Client: The target is the hydroalkoxylation enzyme phnH from Penicillium: MKFTYLVSLAAFAVTALGSRPTPPNLEFLFSANLTKGPAYIYDQSDAQIKALQTLTGGIIAGPNFDGTVIGGTALSTRGADGTIRADAHYLIQTSDGANILVTESAAIPYVAVLFDTSSEKYNWLNNVTAWGTPPNLNEINFLEYWQIE

The starting minibinder is: SIKVSEEKDKDGKTVFVVTFPSGTEIKAVPAIGLSVDRARRTLQSFADSDDPNVDTRLLAYISAFMVPVPN

Backbone model:
Amino acid sequence: MKFTYLVSLAAFAVTALGSRPTPPNLEFLFSANLTKGPAYIYDQSDAQIKALQTLTGGIIAGPNFDGTVIGGTALSTRGADGTIRADAHYLIQTSDGANILVTESAAIPYVAVLFDTSSEKYNWLNNVTAWGTPPNLNEINFLEYWQIE
Amino acid sequence: SIKVSEEKDKDGKTVFVVTFPSGTEIKAVPAIGLSVDRARRTLQSFADSDDPNVDTRLLAYISAFMVPVPN
Repeated sequence: MKFTYLVSLAAFAVTALGSRPTPPNLEFLFSANLTKGPAYIYDQSDAQIKALQTLTGGIIAGPNFDGTVIGGTALSTRGADGTIRADAHYLIQTSDGANILVTESAAIPYVAVLFDTSSEKYNWLNNVTAWGTPPNLNEINFLEYWQIE
Repeated sequence: SIKVSEEKDKDGKTVFVVTFPSGTEIKAVPAIGLSVDRARRTLQSFADSDDPNVDTRLLAYISAFMVPVPN
């Protein structure tokens, strides 16, 4: 009776855990070492602070492509609750000459990115959603991005 | 704990001195458009915070809304 009860409780716990969704797989896509210009504040209300920064450069490295950041912009908002969100667009030029636009949406330090390119070699990126974060939070401008599969 | 103090540069402008629990010190000025009073209140809120992630949040704030300066 006690053993049967324990088996039933364990089976219920396993069943509950097994009914939860399986997390997506992550595969390393690329790293970015981003270079930013100074911040400019354009909204400073009680509810939020908003800034613009330019992306002036950067180094892109990964197993499928490498290159540089040609330029871009980032818009950051600090809300009343202290959270910091950022939206960015920047252009990667690959070492073999393709142009890839990155669109980034962040709740710092976590970022989600989408890609846009007409390159025949790299247009598979148009179907990729990636997630990223700094692996070392003391180097907040160095990020590693992972393809969500 | 995070400590925040102020000093003046050679032109009399406020420079914030932020000391992290590790002992690392960052000097920063408000970005163009951010008032000194707003920066002071915000930095003090980090110093008063018990959030275990306060260091990361403060580094993000300095990166996005302030300008670090040399020591």

Consultant: Every structure and outcome we discuss is a computed prediction, plausible but unconfirmed by measurement.

Client: How does the binder fare with I32T and G33D?

Consultant: That candidate comes out behind the start in the prediction. In a binder loop, Ile32 rests against target Tyr40 and pairs its backbone with target Ile41, while the Gly33 backbone hydrogen-bonds to target Gln44. The mutant cannot be placed reliably, and neither mutation can be singled out. The start remains the template, our best design so far.

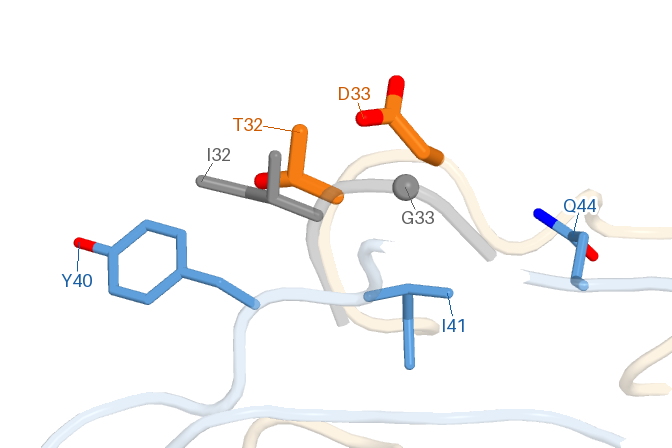
I32T and G33D near target Tyr40, Ile41 and Gln44, with old side chains gray, new ones orange and target residues blue. In every panel, a dashed line is a polar contact in that particular model; the text follows the consensus of the predictions, so the two can differ.

Client: What about G33F with T56I?

Consultant: It falls far behind. Binder Thr56, in the second helix, originally touches target Leu137, but the new contacts are uncertain. Both candidates so far replace Gly33, so the loop may need glycine's small size or flexibility, though neither isolates that change.

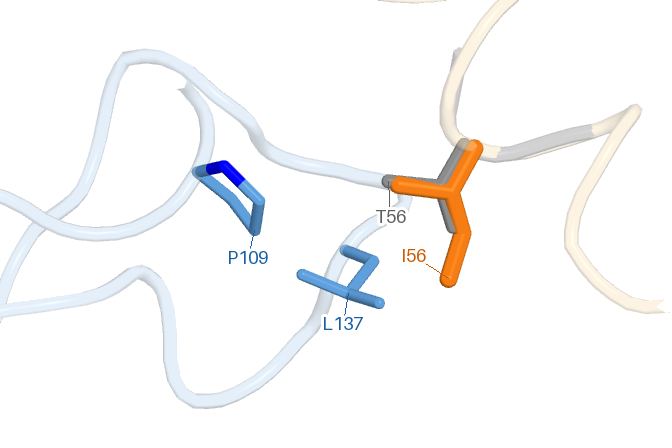
T56I, overlaid on the earlier design's pose, with target Pro109 and Leu137.

Client: And R57S?

Consultant: This one comes out ahead in the prediction and becomes the template. Binder Arg57 hydrogen-bonds to the backbone of target Gly82, whereas serine only grazes target Ile84. Elsewhere, binder Val67 gains contact with target Pro38. The arginine's bond seems dispensable, but the contacts don't clearly explain the gain.

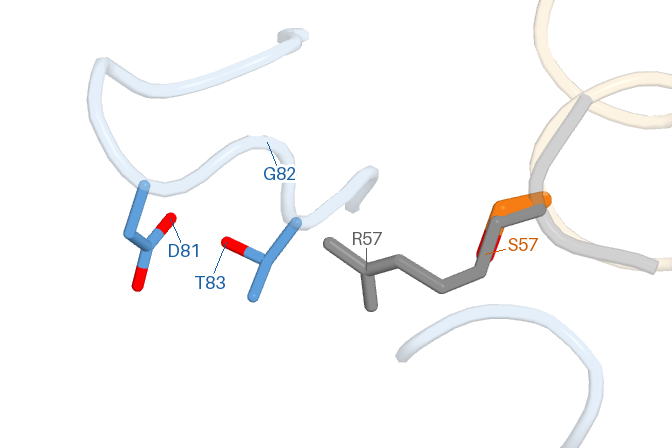
R57S with target Asp81, Gly82 and Thr83.

Client: What does T42N do?

Consultant: It finishes about level, so the template stays. Binder Thr42, in the first helix, brushes target Arg78, and asparagine brushes target Ile49 as well. Binder Arg38 gains a hydrogen bond to the backbone of target Gln44, while binder Val67 loses its contact. One neutral polar side chain seems much like the other here.

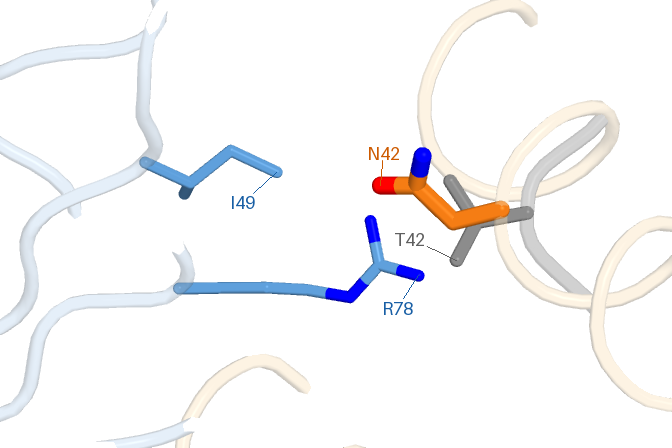
T42N with target Ile49 and Arg78.

Client: How about A64K together with F65L?

Consultant: The prediction puts it far behind. In the binder's second helix, Ala64 only skims the target, but Phe65 nestles among target Ile41, Ile49, Lys50, Ala51, Ser76, Thr77, Arg78 and Ile84. The candidate has no dependable placement. Leucine may underfill that largely hydrophobic pocket, although the lysine could also contribute.

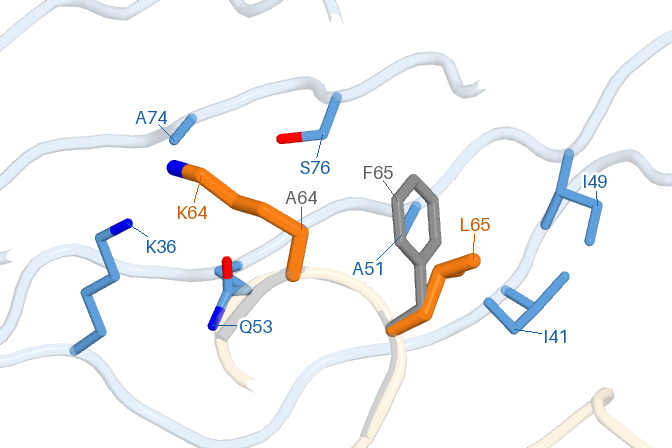
F65L and A64K, overlaid on the earlier design's pose, with target residues including Lys36, Ile49 and Ser76.

Client: And L34M with F65V?

Consultant: It comes out behind. In the template, binder Leu34 lies against target Ile41, which also borders the Phe65 pocket. Where the replacements sit is unclear. Valine probably covers less of the pocket than an aromatic ring, but its effect can't be separated from the methionine's.

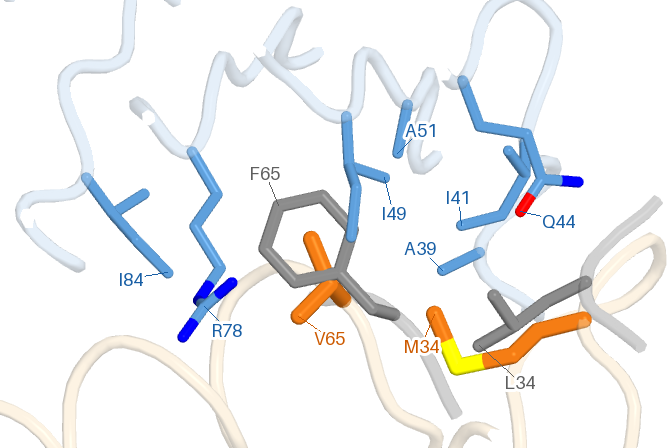
F65V and L34M with target residues including Ile41, Ile49 and Ala51.

Client: What happens with A31L?

Consultant: That lands far behind. Binder Ala31, in the loop, fits against target Ala39 and Ile41, and with leucine no trustworthy arrangement emerges. Since both side chains are hydrophobic, the likely problem is lack of room.

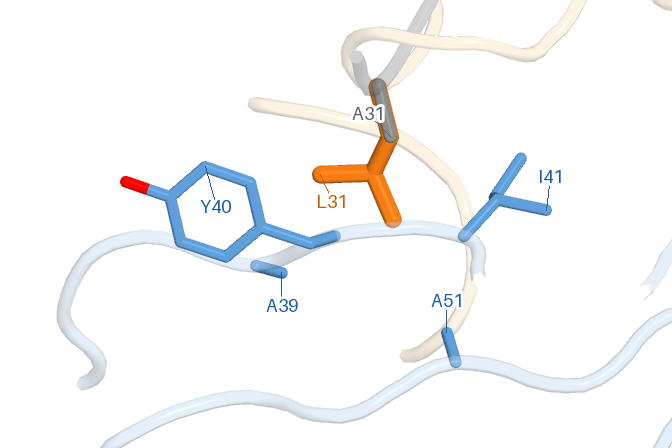
A31L with target Ala39, Tyr40, Ile41 and Ala51.

Client: What about T42D?

Consultant: It moves ahead and is the new template. Where threonine hardly reaches target Arg78, aspartate sits against it and forms a salt bridge. The similarly sized asparagine makes little difference, so negative charge probably matters. The binder loop also adjusts: Leu34 meets target Ile49, and the backbone bond to target Gln44 passes from Gly33 to Ser35.

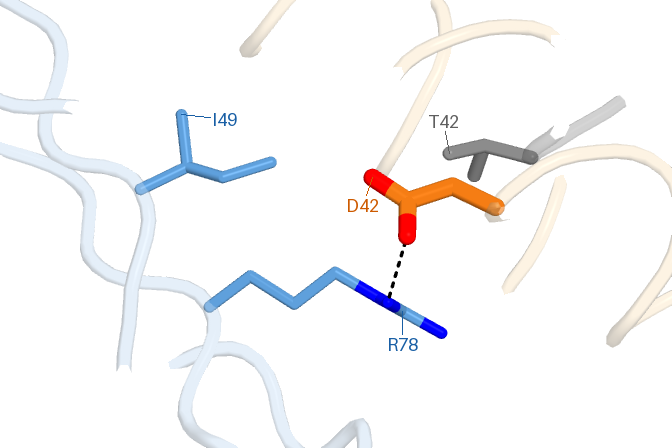
T42D with target Ile49 and Arg78.

Client: How do L34A and Y61K fare together?

Consultant: They come out far behind in the prediction. The template's Leu34 covers target Ile41, Gln44 and Ile49, and its Tyr61 leans on target Arg78. The new pose is unreliable. Alanine would shrink a hydrophobic contact and lysine would bring positive charge near an arginine, so either or both could be responsible.

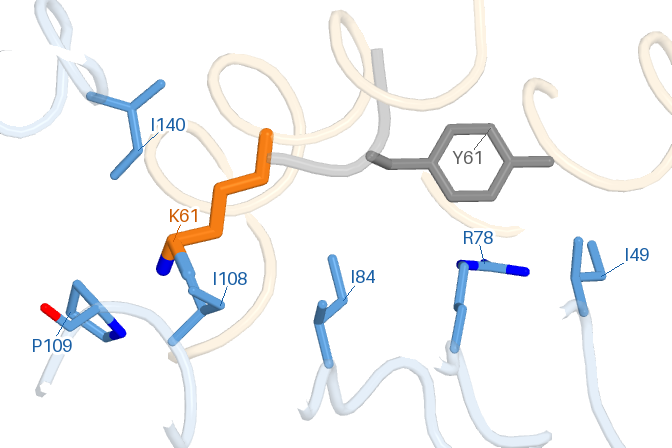
Y61K with target residues including Ile49, Arg78 and Ile84.

Client: And T24K with S45E?

Consultant: This pair comes out ahead, and both join the template. In the binder's first helix, Ser45 hydrogen-bonds to target Arg78, and glutamate turns that into a salt bridge. On a binder strand, Thr24 has no lasting target contact, while lysine just reaches target Asn138. The salt bridge is the likelier cause, though it isn't isolated.

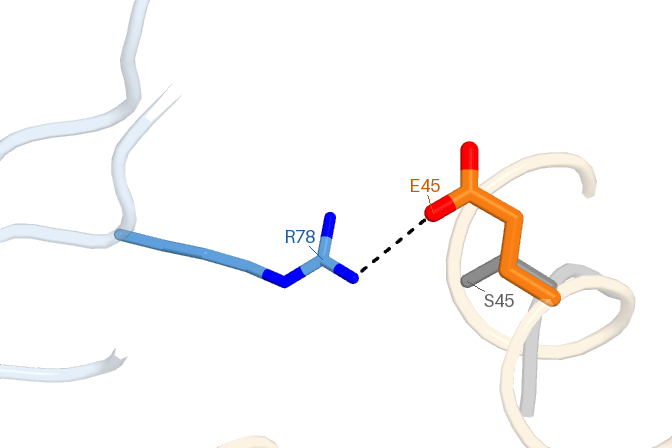
S45E with target Arg78.

Client: What does S35Q change?

Consultant: The prediction is about even, so serine stays. Either residue bonds to target Gln44 through its backbone, which may explain the tolerance. Glutamine also lies against Gln44, but binder Arg38 stops doing so.

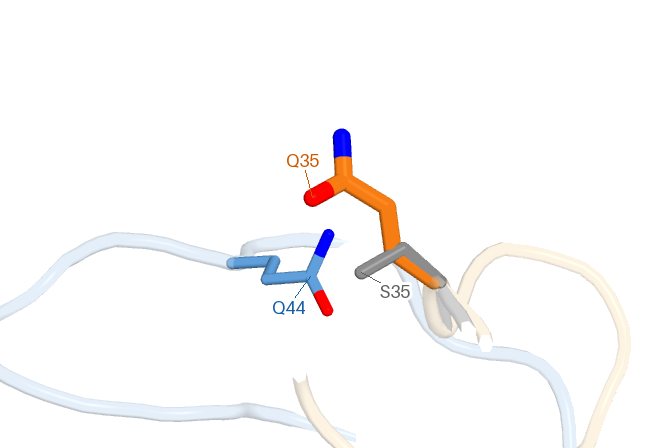
S35Q with target Gln44.

Client: How about S57Y with V67E?

Consultant: The candidate pulls ahead, and both mutations carry forward. Binder Val67, on a strand, has no steady contact in this template, whereas glutamate rests on target Pro38 and hydrogen-bonds to the backbone of target Ala39. Tyrosine, like serine, grazes target Ile84, and it also brushes target Ile108. Binder Ser63 gains a hydrogen bond to target Lys36. The glutamate's contacts are more substantial, but the credit belongs to the pair.

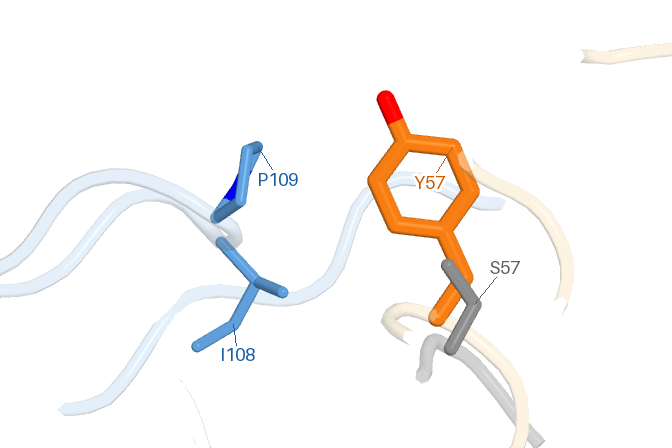
S57Y with target Ile108 and Pro109.

Client: And L34W?

Consultant: It comes out behind. Leucine contacts target Ile41 and Ile49, and tryptophan adds target Gln44. However, binder Ser35 and Arg38 lose contacts with Gln44, whose hydrogen bond returns to the backbone of binder Gly33. The bulky ring may displace its neighbors.

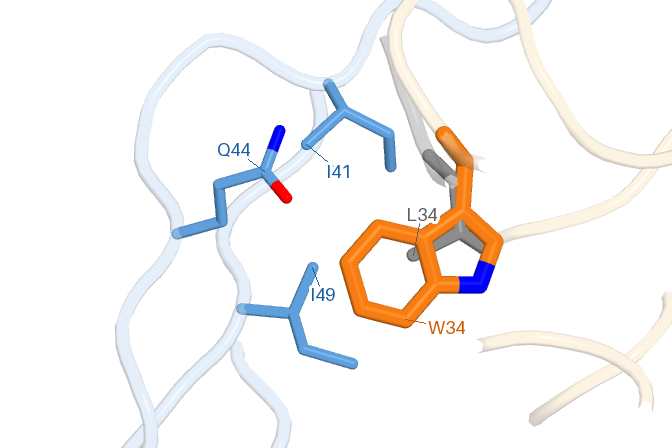
L34W with target Ile41, Gln44 and Ile49.

Client: What about A64K alone?

Consultant: It roughly ties, and the template keeps alanine. Reaching beyond alanine's faint contacts, lysine hydrogen-bonds to target Ser76 and lies along target Ile84 and Ile108, but nears the like charge of target Lys36. Those effects may cancel. This points to F65L as the trouble in the earlier pair, although the template has since changed.

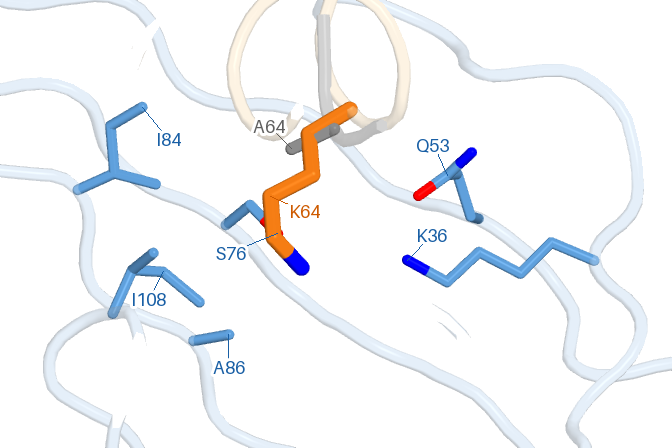
A64K with target residues including Lys36, Ser76, Ile84 and Ile108.

Client: How does D42L fare?

Consultant: The prediction places it behind. Leucine gives up the salt bridge to target Arg78 for contact with target Ile49, while binder Leu34 loses its own contact with Ile49. That again suggests this position benefits from negative charge.

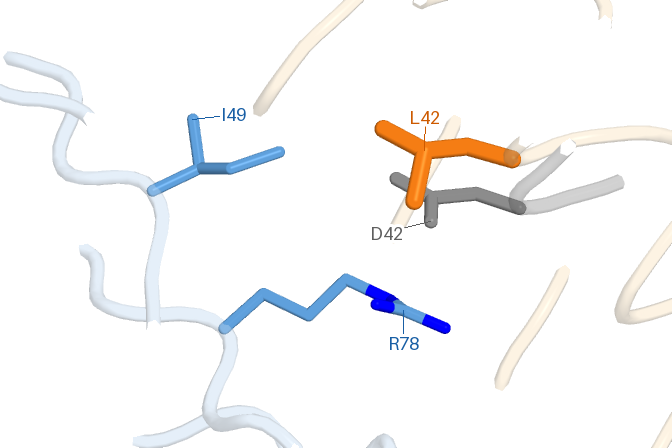
D42L with target Ile49 and Arg78.

Client: And F65Q with E67Y?

Consultant: Together they drop far behind. Glutamine hydrogen-bonds to target Ile49 and Ser76 but touches much less of the pocket than phenylalanine. Tyrosine lies on target Gly37 and Pro38 without glutamate's bond to target Ala39. Binder Leu34 also loses its hydrophobic contacts. Gains elsewhere, including a salt bridge from binder Lys24 to target Glu139, apparently don't compensate.

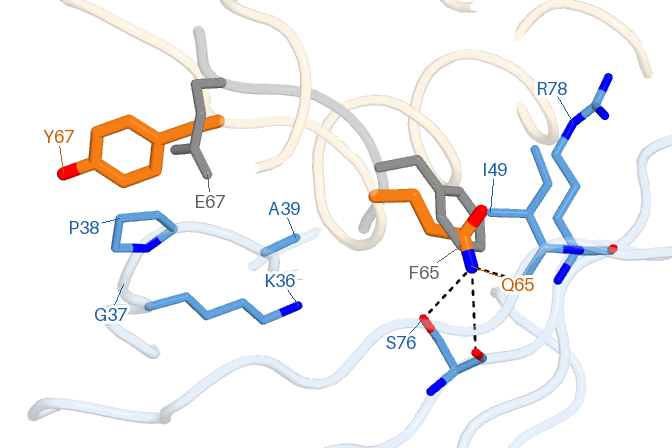
F65Q and E67Y with target residues including Pro38, Ala39, Ile49 and Ser76.

Client: What does T56V do?

Consultant: It comes out about level and isn't kept. In this template, binder Thr56 touches target Pro109, while valine touches target Pro134 instead. The two side chains have similar shapes, so trading one proline contact for another plausibly changes little.

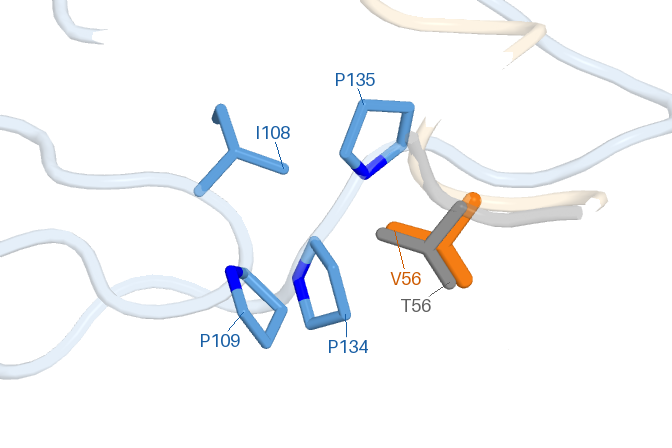
T56V with target Ile108, Pro109, Pro134 and Pro135.

Client: How about Y61F with E67R?

Consultant: It is neither ahead nor behind, so the template stands. Phenylalanine keeps tyrosine's contacts with target Ile49 and Arg78, suggesting the hydroxyl is dispensable. Arginine loses glutamate's contacts with target Pro38 and Ala39, and binder Ser63 loses its bond to target Lys36. Either those contacts matter little or the mutations offset each other.

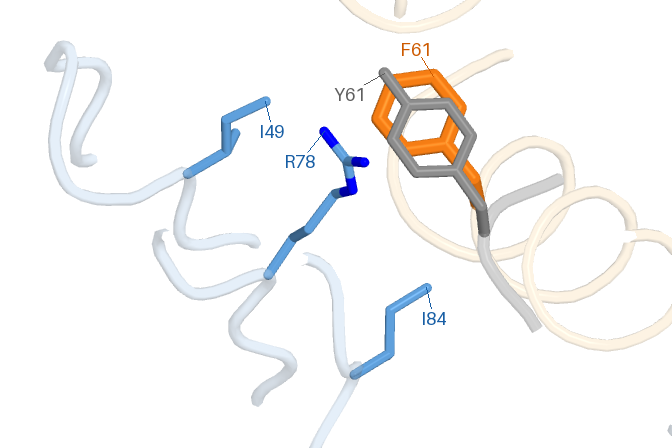
Y61F with target Ile49, Arg78 and Ile84.

Client: Which design is best overall?

Consultant: The one that differs from the start by T24K, T42D, S45E, R57Y and V67E. It comes out far ahead of the start, with a confidently predicted interface: SIKVSEEKDKDGKTVFVVTFPSGKEIKAVPAIGLSVDRARRDLQEFADSDDPNVDTYLLAYISAFMEPVPN

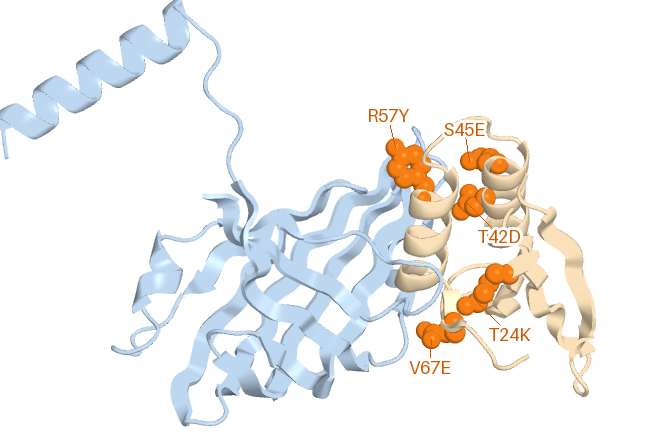
The whole final complex, with the target pale blue, the binder pale orange and side chains that differ from the start as orange spheres.

Client: So what does this target want from a binder?

Consultant: The predictions favor a hydrophobic center with acidic residues beside it. Binder Phe65 fills the pocket around target Ile41, Ile49 and Ala51, supported by leucine at binder position 34 and an aromatic ring at 61. Binder Asp42 and Glu45 pair with target Arg78, with the clearest evidence for Asp42. In the binder loop, the predictions favor keeping Ala31 small and retaining Gly33 and Ile32, whose backbone pairs with a target strand.

Binder positions 35, 56 and 64 tolerate the alternatives tried. Serine is preferred to arginine at 57, and Tyr57 with Glu67 does better still. The predictions argue against extra bulk at 31, tryptophan at 34 and removing the charge at 42. Every candidate replacing Phe65 also falls behind, though each carries a second mutation.